# Side-chain swaps in a minibinder against a DinB family protein

The target was a DinB family protein from Bacteroidota.

Target sequence: MSLKTLITNSVDYNVWVTEQLVTWLQSFDEELLYKECLSSFSSIAKTLKHISDTQLYWSAMIRGTAIPSFDYMATEVDIKTEMENLVNEAKLLATYVKENEEGMSETYLIESEWFSSNFPKYEYLQHLIIHTTYHRGQIVTIGHHVKGKKAPMMDYNFWNVMSQQAT

Starting minibinder: GEKLYEKIKSPKDALDVLDMFDNKLIDIEDILDSNYQEKLFKSIEEAIEEVEDEEEREEFLKKYKKFRKRAMEAMILFR

In silico complex, binder last:
């Protein structure tokens, strides 16, 4: 069984799909990225901010670095900064995971006021990937609602097929 | 009707909400709703602006910042 292959594919896909998402969003008139609509978060910008913050948190947790100091009083989204942070963090996480594959099977205790969990790090990676995918779907839907350009193909299986052909 | 942000009519009401949160008396599903959370933040901020005594307002603001941080961290962890 190739847990290493699954983990490596997961983080490499995350980099690729993040770049697809950001490139697509950069094609929008910027005002559309901030347009309010009915969703879990009320715009593409707010949804992207949530994805970025969540990735920063879980990536820091997996990598064993300091949890980011978020500006909880901020009320505006700097979408260009969030796009840069999202891509950079995806790459940083992918580098760490590929350099530390055996460590990804070690259990890591998370204790917070909200829950306690003690799972292998690859479970927290799985959470990050699934969570980002969930909200990326919301961004695609909002993109249609605000009449943005058609979203690119972002399927994991499509990426995986392309990656196997390249090797 | 029963939304906490609609019940905040005074600084005392807002402080009661902060105390409810500290004591785990608020439904977490409400806190995890981004639109609800934003309206709750706005209602509390408006109540803070009504506090006339500056030292009291600063203490209120400290409690609010702590609440805001914890509510937004819950969003990062669960949503």
């Amino acid at each position: 069984m190739s847990l290493k292959t699954l983990i490596t594919n997961s983080v490499d896909y995350n980099v690729w799909v993040t770049e697809q998402l950001v490139t697509w969003l950069q094609s929008f008139d910027e005002e559309l990225l901030y347009k309010e609509c009915l969703s879990s978060f009320s715009s593409i910008a707010k949804t992207l901010k949530h994805i970025s913050d969540t990735q920063l948190y879980w990536s820091a947790m997996i990598r064993g670095t300091a949890i980011p100091s978020f500006d909880y009083m901020a009320t505006e989204v700097d979408i260009k900064t969030e796009m840069e942070n999202l891509v950079n963090e995806a790459k940083l996480l992918a580098t760490y995971v590929k350099e530390n594959e055996e460590g990804m099977s070690e259990t890591y205790l998370i204790e917070s006021e909200w829950f306690s969990s003690n799972f292998p790090k690859y479970e927290y990676l799985q959470h990050l990937i699934i969570h980002t995918t969930y909200h990326r779907g919301q961004i695609v839907t909002i993109g249609h609602h605000v009449k943005g350009k058609k979203a690119p193909m972002m399927d994991y299986n499509f990426w995986n097929v392309m990656s196997q052909q390249a090797t | 009707g029963e939304k906490l942000y609609e019940k905040i009519k005074s600084p005392k009401d807002a402080l009661d909400v902060l105390d409810m949160f500290d004591n785990k008396l608020i439904d977490i599903e409400d806190i995890l709703d981004s639109n609800y959370q934003e309206k709750l933040f706005k209602s509390i901020e408006e109540a803070i602006e009504e506090v006339e005594d500056e030292e009291e307002r600063e203490e209120f603001l400290k409690k609010y910042k702590k609440f805001r941080k914890r509510a937004m961290e819950a969003m990062i962890l669960f949503r």

All structures and binding effects described here were inferred by computation, not observed in experiments.

## Step 1: p.Asn35Thr + p.Arg68Phe + p.Glu73Trp

Binder Asn35, in helix 3, grazed target Ser39 and Ser42. In helix 4, Arg68 lay against target Tyr72 and Met73 and hydrogen-bonded to the backbone of Tyr72 and Ala74, while Glu73 touched and hydrogen-bonded to target Tyr72.

The variant was expected to be a much weaker binder. Trp73 kept its hydrogen bond and reached target Tyr57, Ile67 and Phe70, but Thr35 made no lasting contact and Phe68 retained only the packing. A phenyl ring cannot replace arginine's hydrogen bonds, which may have contributed. The starting design remained the template for further swaps.

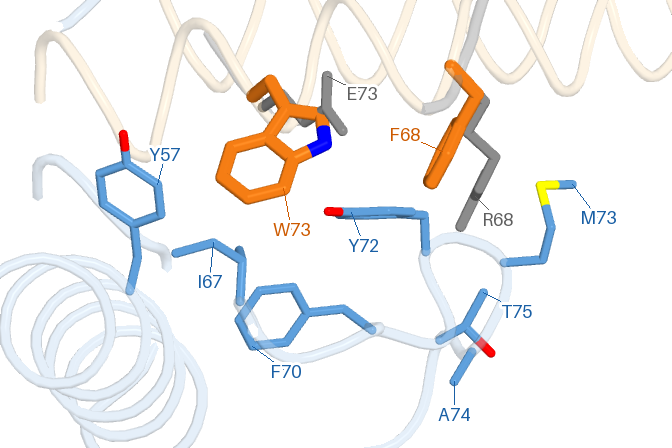
p.Glu73Trp and p.Arg68Phe near target Tyr57, Tyr72 and Met73, with old side chains gray, new ones orange and target residues blue. Only one of the repeated predictions is pictured each time, with dashes for its possible hydrogen bonds; the discussion ignores those that don't recur across predictions.

## Step 2: p.Arg68Met + p.Arg70Lys + p.Arg79Trp

Binder Arg68 gripped the target's Tyr72 loop, and Arg70, also in helix 4, formed a salt bridge with target Glu113. The C-terminal Arg79 hydrogen-bonded to target Ser40 and, through its backbone, to His50, His131 and His135.

These swaps were predicted to weaken binding greatly. Lys70 preserved the salt bridge, and Trp79 kept the histidine bonds while resting on target Ser40 and Phe41. Met68, however, lost the backbone hydrogen bonds, again suggesting that packing alone was insufficient there.

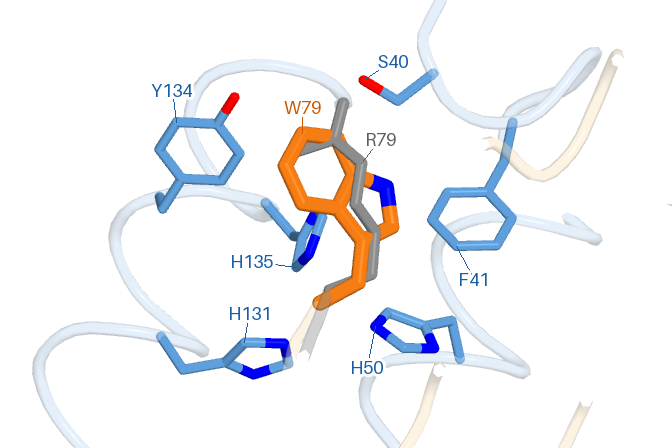
p.Arg79Trp beside target Ser40, Phe41, His50, His131 and His135.

## Step 3: p.Ile28Val + p.Glu46Lys + p.Arg79Gln

Binder Ile28, in helix 2, touched target Trp114, whereas Glu46, in helix 3, had no stable partner. Arg79 bonded to target Ser40 and the histidines.

Predicted binding was essentially unchanged, and the template stayed. Val28 still met target Trp114, and Lys46 made no lasting contact. Gln79 gave up Ser40 but kept the histidine bonds, suggesting that the backbone mattered more here than arginine's charge.

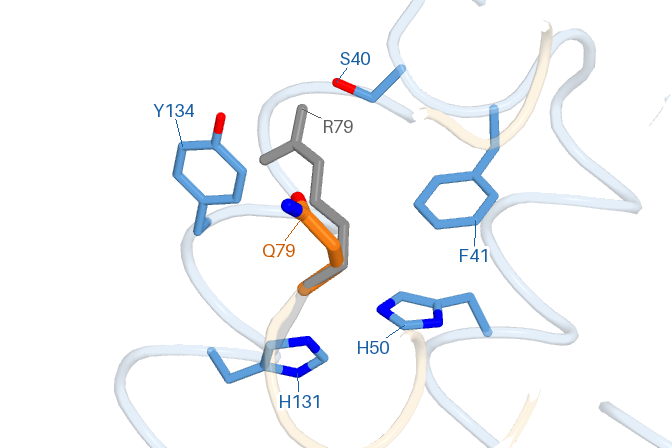
p.Arg79Gln near target Ser40, His50 and His131.

## Step 4: p.Glu73Leu + p.Leu77Phe

Binder Glu73 hydrogen-bonded to target Tyr72. One turn along helix 4, Leu77 sat among target Tyr57, Trp114 and Phe115.

The result was a better predicted binder and became the template. Leu73 lay against target Tyr57 and Trp114, while Phe77 added Trp58 and Ser112 to its predecessor's contacts. Binder Met72 gained target Asp53 and Phe70, although Phe21 and Ile28 left Trp114. Removing a charge and adding a ring probably suited this aromatic pocket, but the two contributions could not be separated.

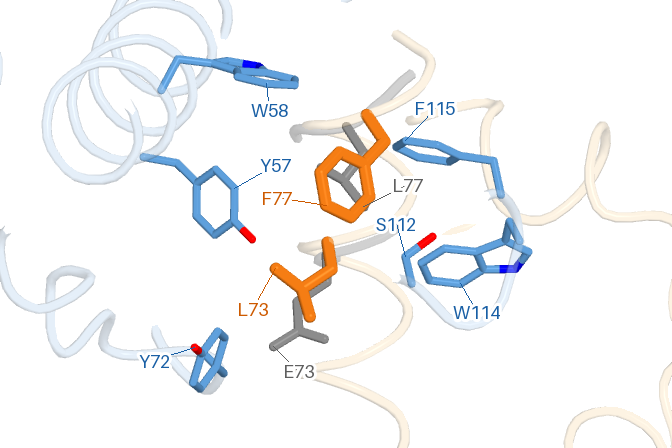
p.Leu77Phe and p.Glu73Leu among target Tyr57, Trp58, Trp114 and Phe115.

## Step 5: p.Arg70Lys + p.Arg79Asn

Binder Arg70 paired with target Glu113. In the new template, Arg79 touched target Phe41 and bonded to Ser40, His131 and His135.

This pair was expected to give a weaker binder. Lys70 touched target Glu113 without a salt bridge, and Asn79 made only backbone bonds to the histidines. Since glutamine had been tolerated at 79, the missing salt bridge was a plausible cause, although lysine had managed one in step 2.

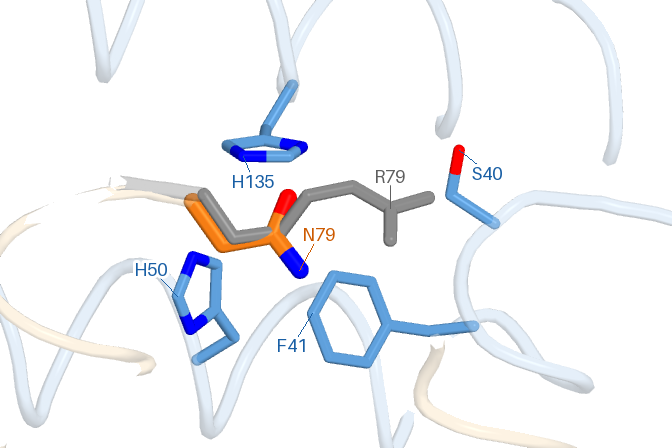
p.Arg79Asn near target Ser40, Phe41, His50 and His135.

## Step 6: p.Lys24Arg + p.Lys65Phe

Binder Lys24, in a loop, only brushed target Glu113, and Lys65, in helix 4, leaned on target Met73.

The variant was a comparable predicted binder, so neither swap was kept. Arg24 hydrogen-bonded to the backbone of target Glu113, and Phe65 covered both Tyr72 and Met73, while binder Arg79 lost target Phe41. The added contacts may have been too peripheral to matter.

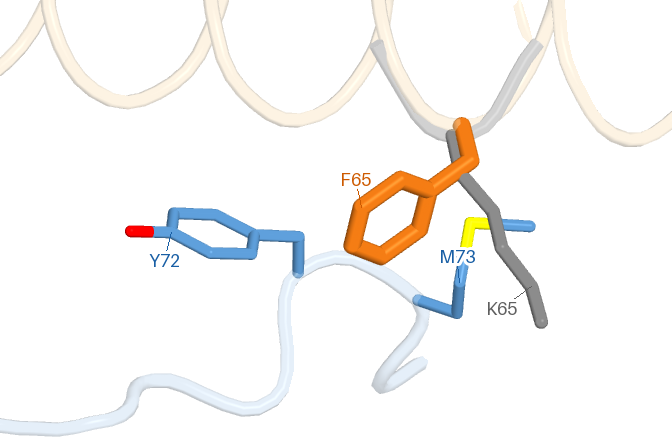
p.Lys65Phe against target Tyr72 and Met73.

## Step 7: p.Glu38Tyr + p.Phe77Met

Binder Glu38, in helix 3, formed a salt bridge with target Lys46. Phe77 filled the pocket lined by target Tyr57, Trp58, Ser112, Trp114 and Phe115.

A much weaker binder was expected. Tyr38 traded the salt bridge for contact with target Thr75, and Met77 reached neither tryptophan. Either loss could have been responsible, since tyrosine lacks the charge and a flexible thioether lacks a ring's broad face.

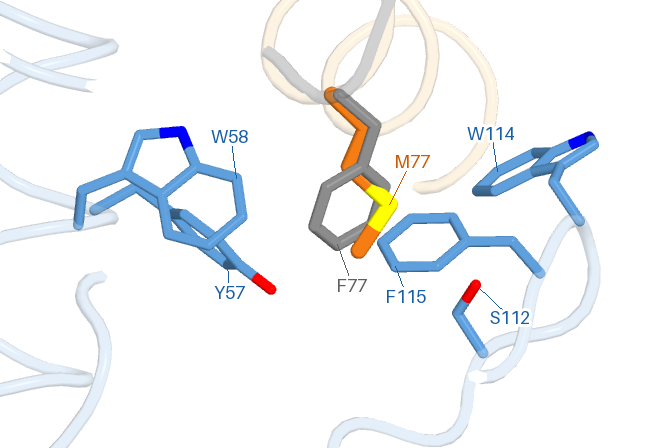
p.Phe77Met among target Tyr57, Trp58, Trp114 and Phe115.

## Step 8: p.Glu38Arg + p.Ile76Pro + p.Phe77Leu

Binder Glu38 paired with target Lys46, Ile76 rested on target Tyr57, and neighboring Phe77 occupied the aromatic pocket.

The combination was predicted to weaken binding severely, and the complex could not be modelled reliably enough to assign contacts. Arg38 may have repelled target Lys46, and proline, lacking an amide hydrogen, may have distorted helix 4. Leucine had been accommodated at 77 in the starting design, making it a less likely main cause.

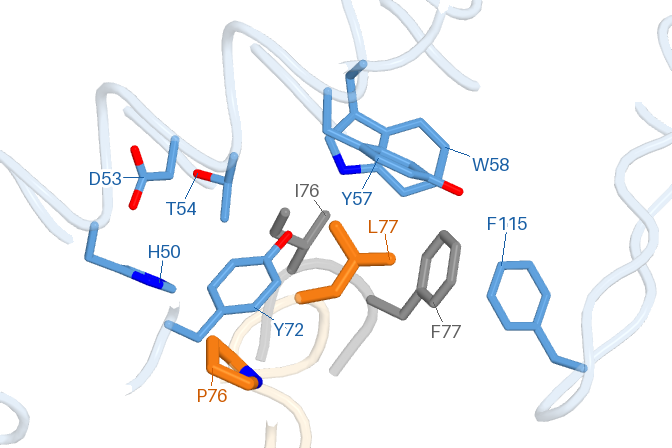
p.Phe77Leu and p.Ile76Pro with target Asp53, Tyr57, Trp58 and Phe115.

## Step 9: p.Arg70Asn + p.Leu73Gln + p.Ile76Trp

Along binder helix 4, Arg70 paired with target Glu113, Leu73 touched target Tyr57 and Trp114, and Ile76 also met Tyr57.

This was a far poorer predicted binder. Asn70 hydrogen-bonded to target Ser112 and the Glu113 backbone, Gln73 bonded to Tyr57, and Trp76 contacted Thr54, Tyr57 and Phe70. But the binder shifted, losing its salt bridges to target Glu113 and Lys46, and its Tyr64 and Lys65 left target Met73. The bulky indole or the lost charge may have displaced it.

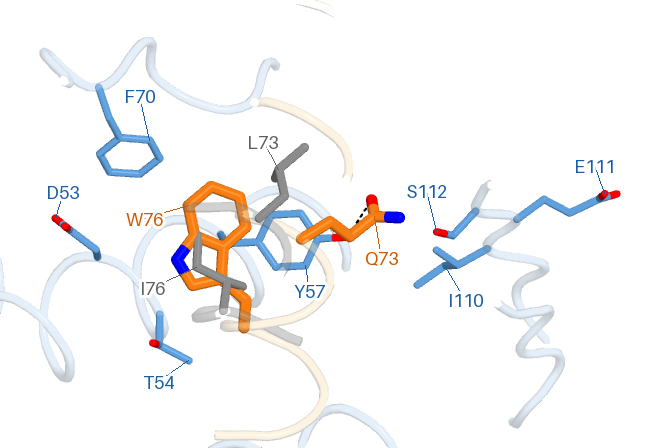
p.Ile76Trp and p.Leu73Gln near target Thr54, Tyr57 and Phe70.

## Step 10: p.Arg68Met + p.Arg70Thr + p.Phe77Val

Binder Arg68 held the backbone of target Tyr72 and Ala74, Arg70 paired with target Glu113, and Phe77 sat in the aromatic pocket.

Together the swaps were predicted to weaken binding sharply. Met68 lost the hydrogen bonds, and Thr70 touched target Trp114 with no salt bridge. Val77 retained only target Trp58 and Phe115 from the pocket, adding a backbone bond to His127. Valine was probably too small, but the simultaneous polar losses obscured its share.

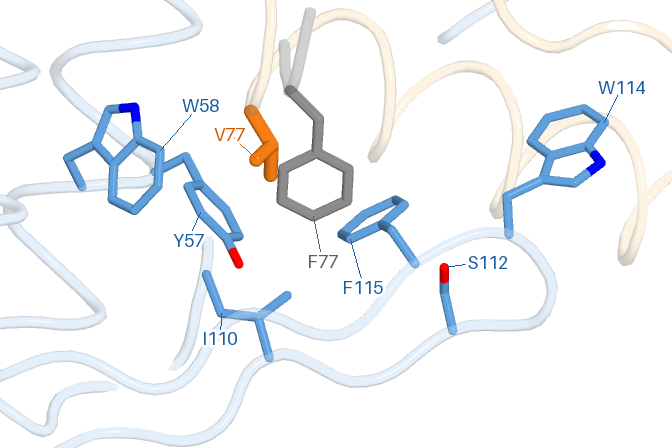
p.Phe77Val among target Tyr57, Trp58, Trp114 and Phe115.

## Step 11: p.Lys3Pro + p.Ile8Val + p.Met75Asn

Binder loop residues Lys3 and Ile8 had no stable target contacts. Met75, in helix 4, lay against target Phe41.

The variant was expected to be a weaker binder. Pro3 and Val8 also lacked partners, and Asn75 merely skimmed target His50. Binder Ser34 lost target Phe41 too, and Arg79 lost Ser40. A short amide was probably a poor cover for the Phe41 ring, though effects of the other swaps on the fold could not be excluded.

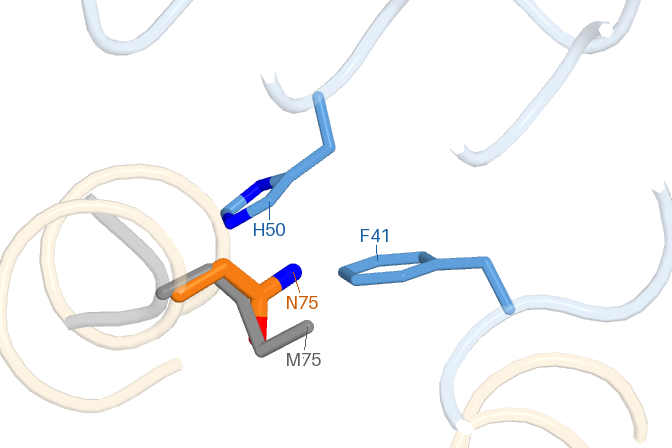
p.Met75Asn near target Phe41 and His50.

## Step 12: p.Ser34Val + p.Lys69Tyr + p.Arg79Tyr

Binder Ser34, in helix 3, touched target Phe41, and Lys69, in helix 4, lay along target Tyr72. Arg79 contacted target Ser40, Phe41, His131 and His135.

The swaps yielded a poorer predicted binder. Val34 and Tyr69 kept the same partners. Tyr79 rested on target Ser40, Phe41 and His135 but lost the backbone bond to His131, and binder Met72 left target Asp53. A ring may have unsettled the terminus, but the contacts gave no clear explanation.

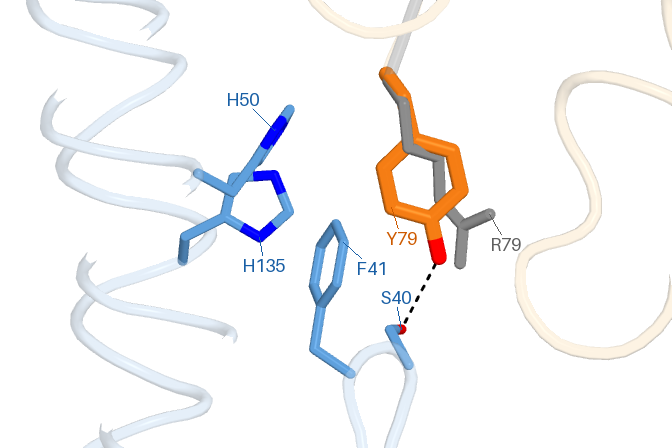
p.Arg79Tyr beside target Ser40, Phe41 and His135.

## Step 13: p.Ser34Ala + p.Leu73Ser

Binder Ser34 touched target Phe41, while Leu73 lay against target Tyr57 and Trp114.

The pair was predicted to weaken binding. Ala34 kept its contact, but Ser73 exchanged leucine's packing for a hydrogen bond to target Trp114, and binder Met72 lost target Asp53 and Phe70. Serine was probably too small and polar to fill the space beside those rings.

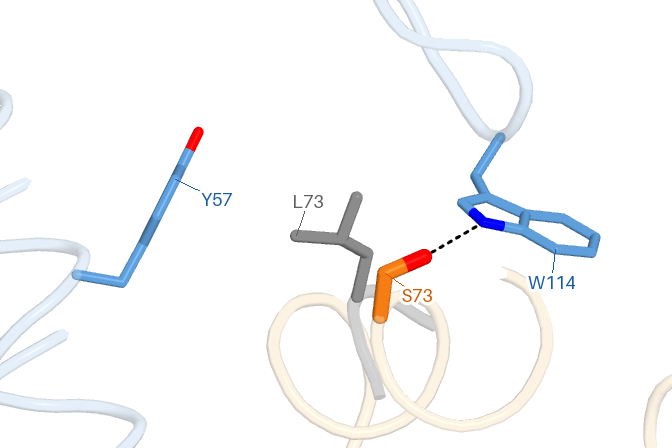
p.Leu73Ser with target Tyr57 and Trp114.

## Step 14: p.Tyr64Met + p.Met75Asp

In binder helix 4, Tyr64 rested on target Met73 and Met75 on target Phe41.

A weaker binder was expected from this combination. Met64 kept its partner, but Asp75 only grazed target Phe41 and His50. As with Asn75, binder Ser34 lost Phe41 and Arg79 lost Ser40. The repeated pattern suggested that methionine's long, nonpolar chain helped seat this target loop.

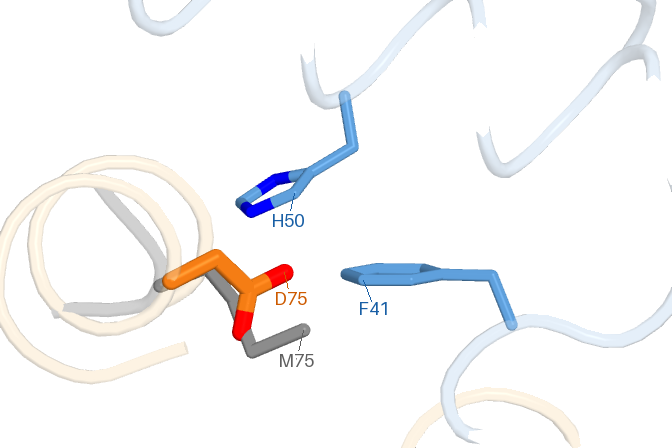
p.Met75Asp near target Phe41 and His50.

## Step 15: p.Lys69Glu + p.Arg70Ser

Binder Lys69 lay along target Tyr72, and adjacent Arg70 formed the salt bridge with target Glu113.

The outcome was a much poorer predicted binder. Glu69 found no stable partner, and Ser70 offered target Glu113 only a hydrogen bond. The binder moved, losing the bridge to target Lys46 and the contacts of its Tyr64 and Lys65 with target Met73. The long, positive side chains had probably helped hold helix 4 in register.

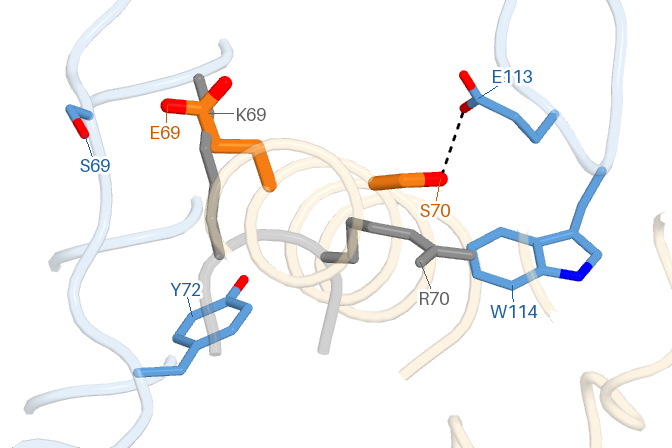
p.Arg70Ser and p.Lys69Glu near target Tyr72, Glu113 and Trp114.

## Step 16: p.Met72Phe + p.Phe78Leu + p.Arg79Gln

In helix 4, binder Met72 touched target Asp53, Phe70 and Tyr72, and Phe78 met target Trp114 and Phe115. Arg79 contacted target Ser40, Phe41, His131 and His135.

These swaps were predicted to strengthen binding and were adopted. Phe72 and Leu78 kept their predecessors' partners, while Gln79 retained just the histidine bonds. Binder Asn35 gained a hydrogen bond to the target's Ser39 backbone, and Ile76 regained target Asp53. Phe72 may have fitted its aromatic neighbors more snugly, but no swap was tested alone.

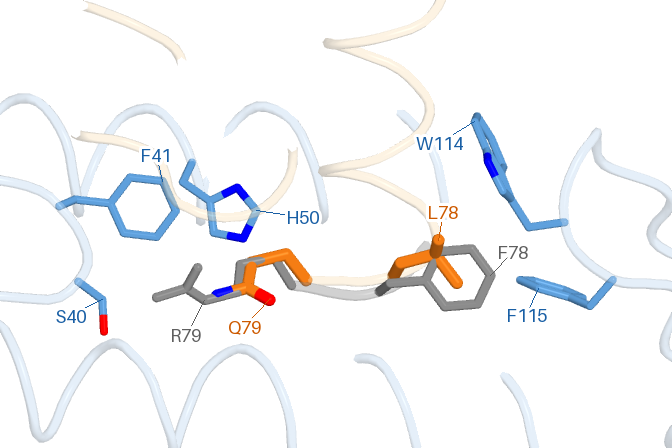
p.Arg79Gln and p.Phe78Leu near target Phe41, His50, Trp114 and Phe115.

## The resulting design

The best design carried p.Met72Phe + p.Glu73Leu + p.Leu77Phe + p.Phe78Leu + p.Arg79Gln. It was expected to be a much stronger binder than the starting design, and its interface was modelled with confidence.

Final minibinder: GEKLYEKIKSPKDALDVLDMFDNKLIDIEDILDSNYQEKLFKSIEEAIEEVEDEEEREEFLKKYKKFRKRAFLAMIFLQ

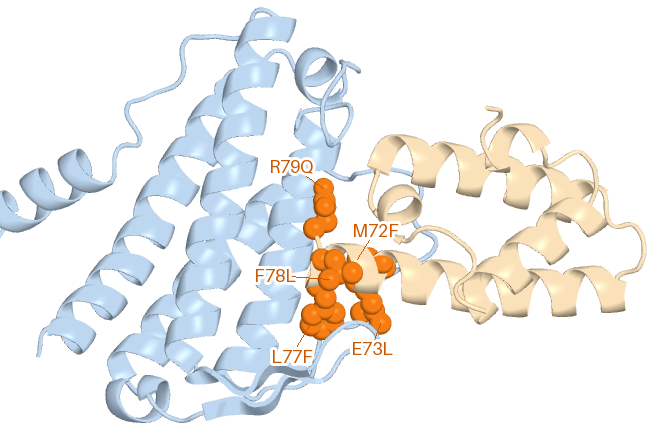
The final complex, with the target pale blue, the binder pale orange and side chains differing from the start as orange spheres.

## What this target wanted from a binder

The predictions favored a hydrophobic end to helix 4. Binder Leu73, Phe77 and Leu78 covered the aromatic patch of target Tyr57, Trp58, Trp114 and Phe115, with Ile76 alongside. Binder Phe72 met target Phe70 and Tyr72, and Met75 covered target Phe41.

Around that core, they favored binder Arg68 for bonding to the target backbone, Arg70 opposite target Glu113, and Glu38 opposite target Lys46. At position 79, backbone bonds to target His131 and His135 seemed more important than charge, and glutamine sufficed.

The predictions disfavored designs that gave up those polar anchors or carried short polar residues at 73 or 75, proline or tryptophan at 76, smaller residues at 77, or aromatic rings at 79. Because every swap came with others, these preferences remained inferences from combinations.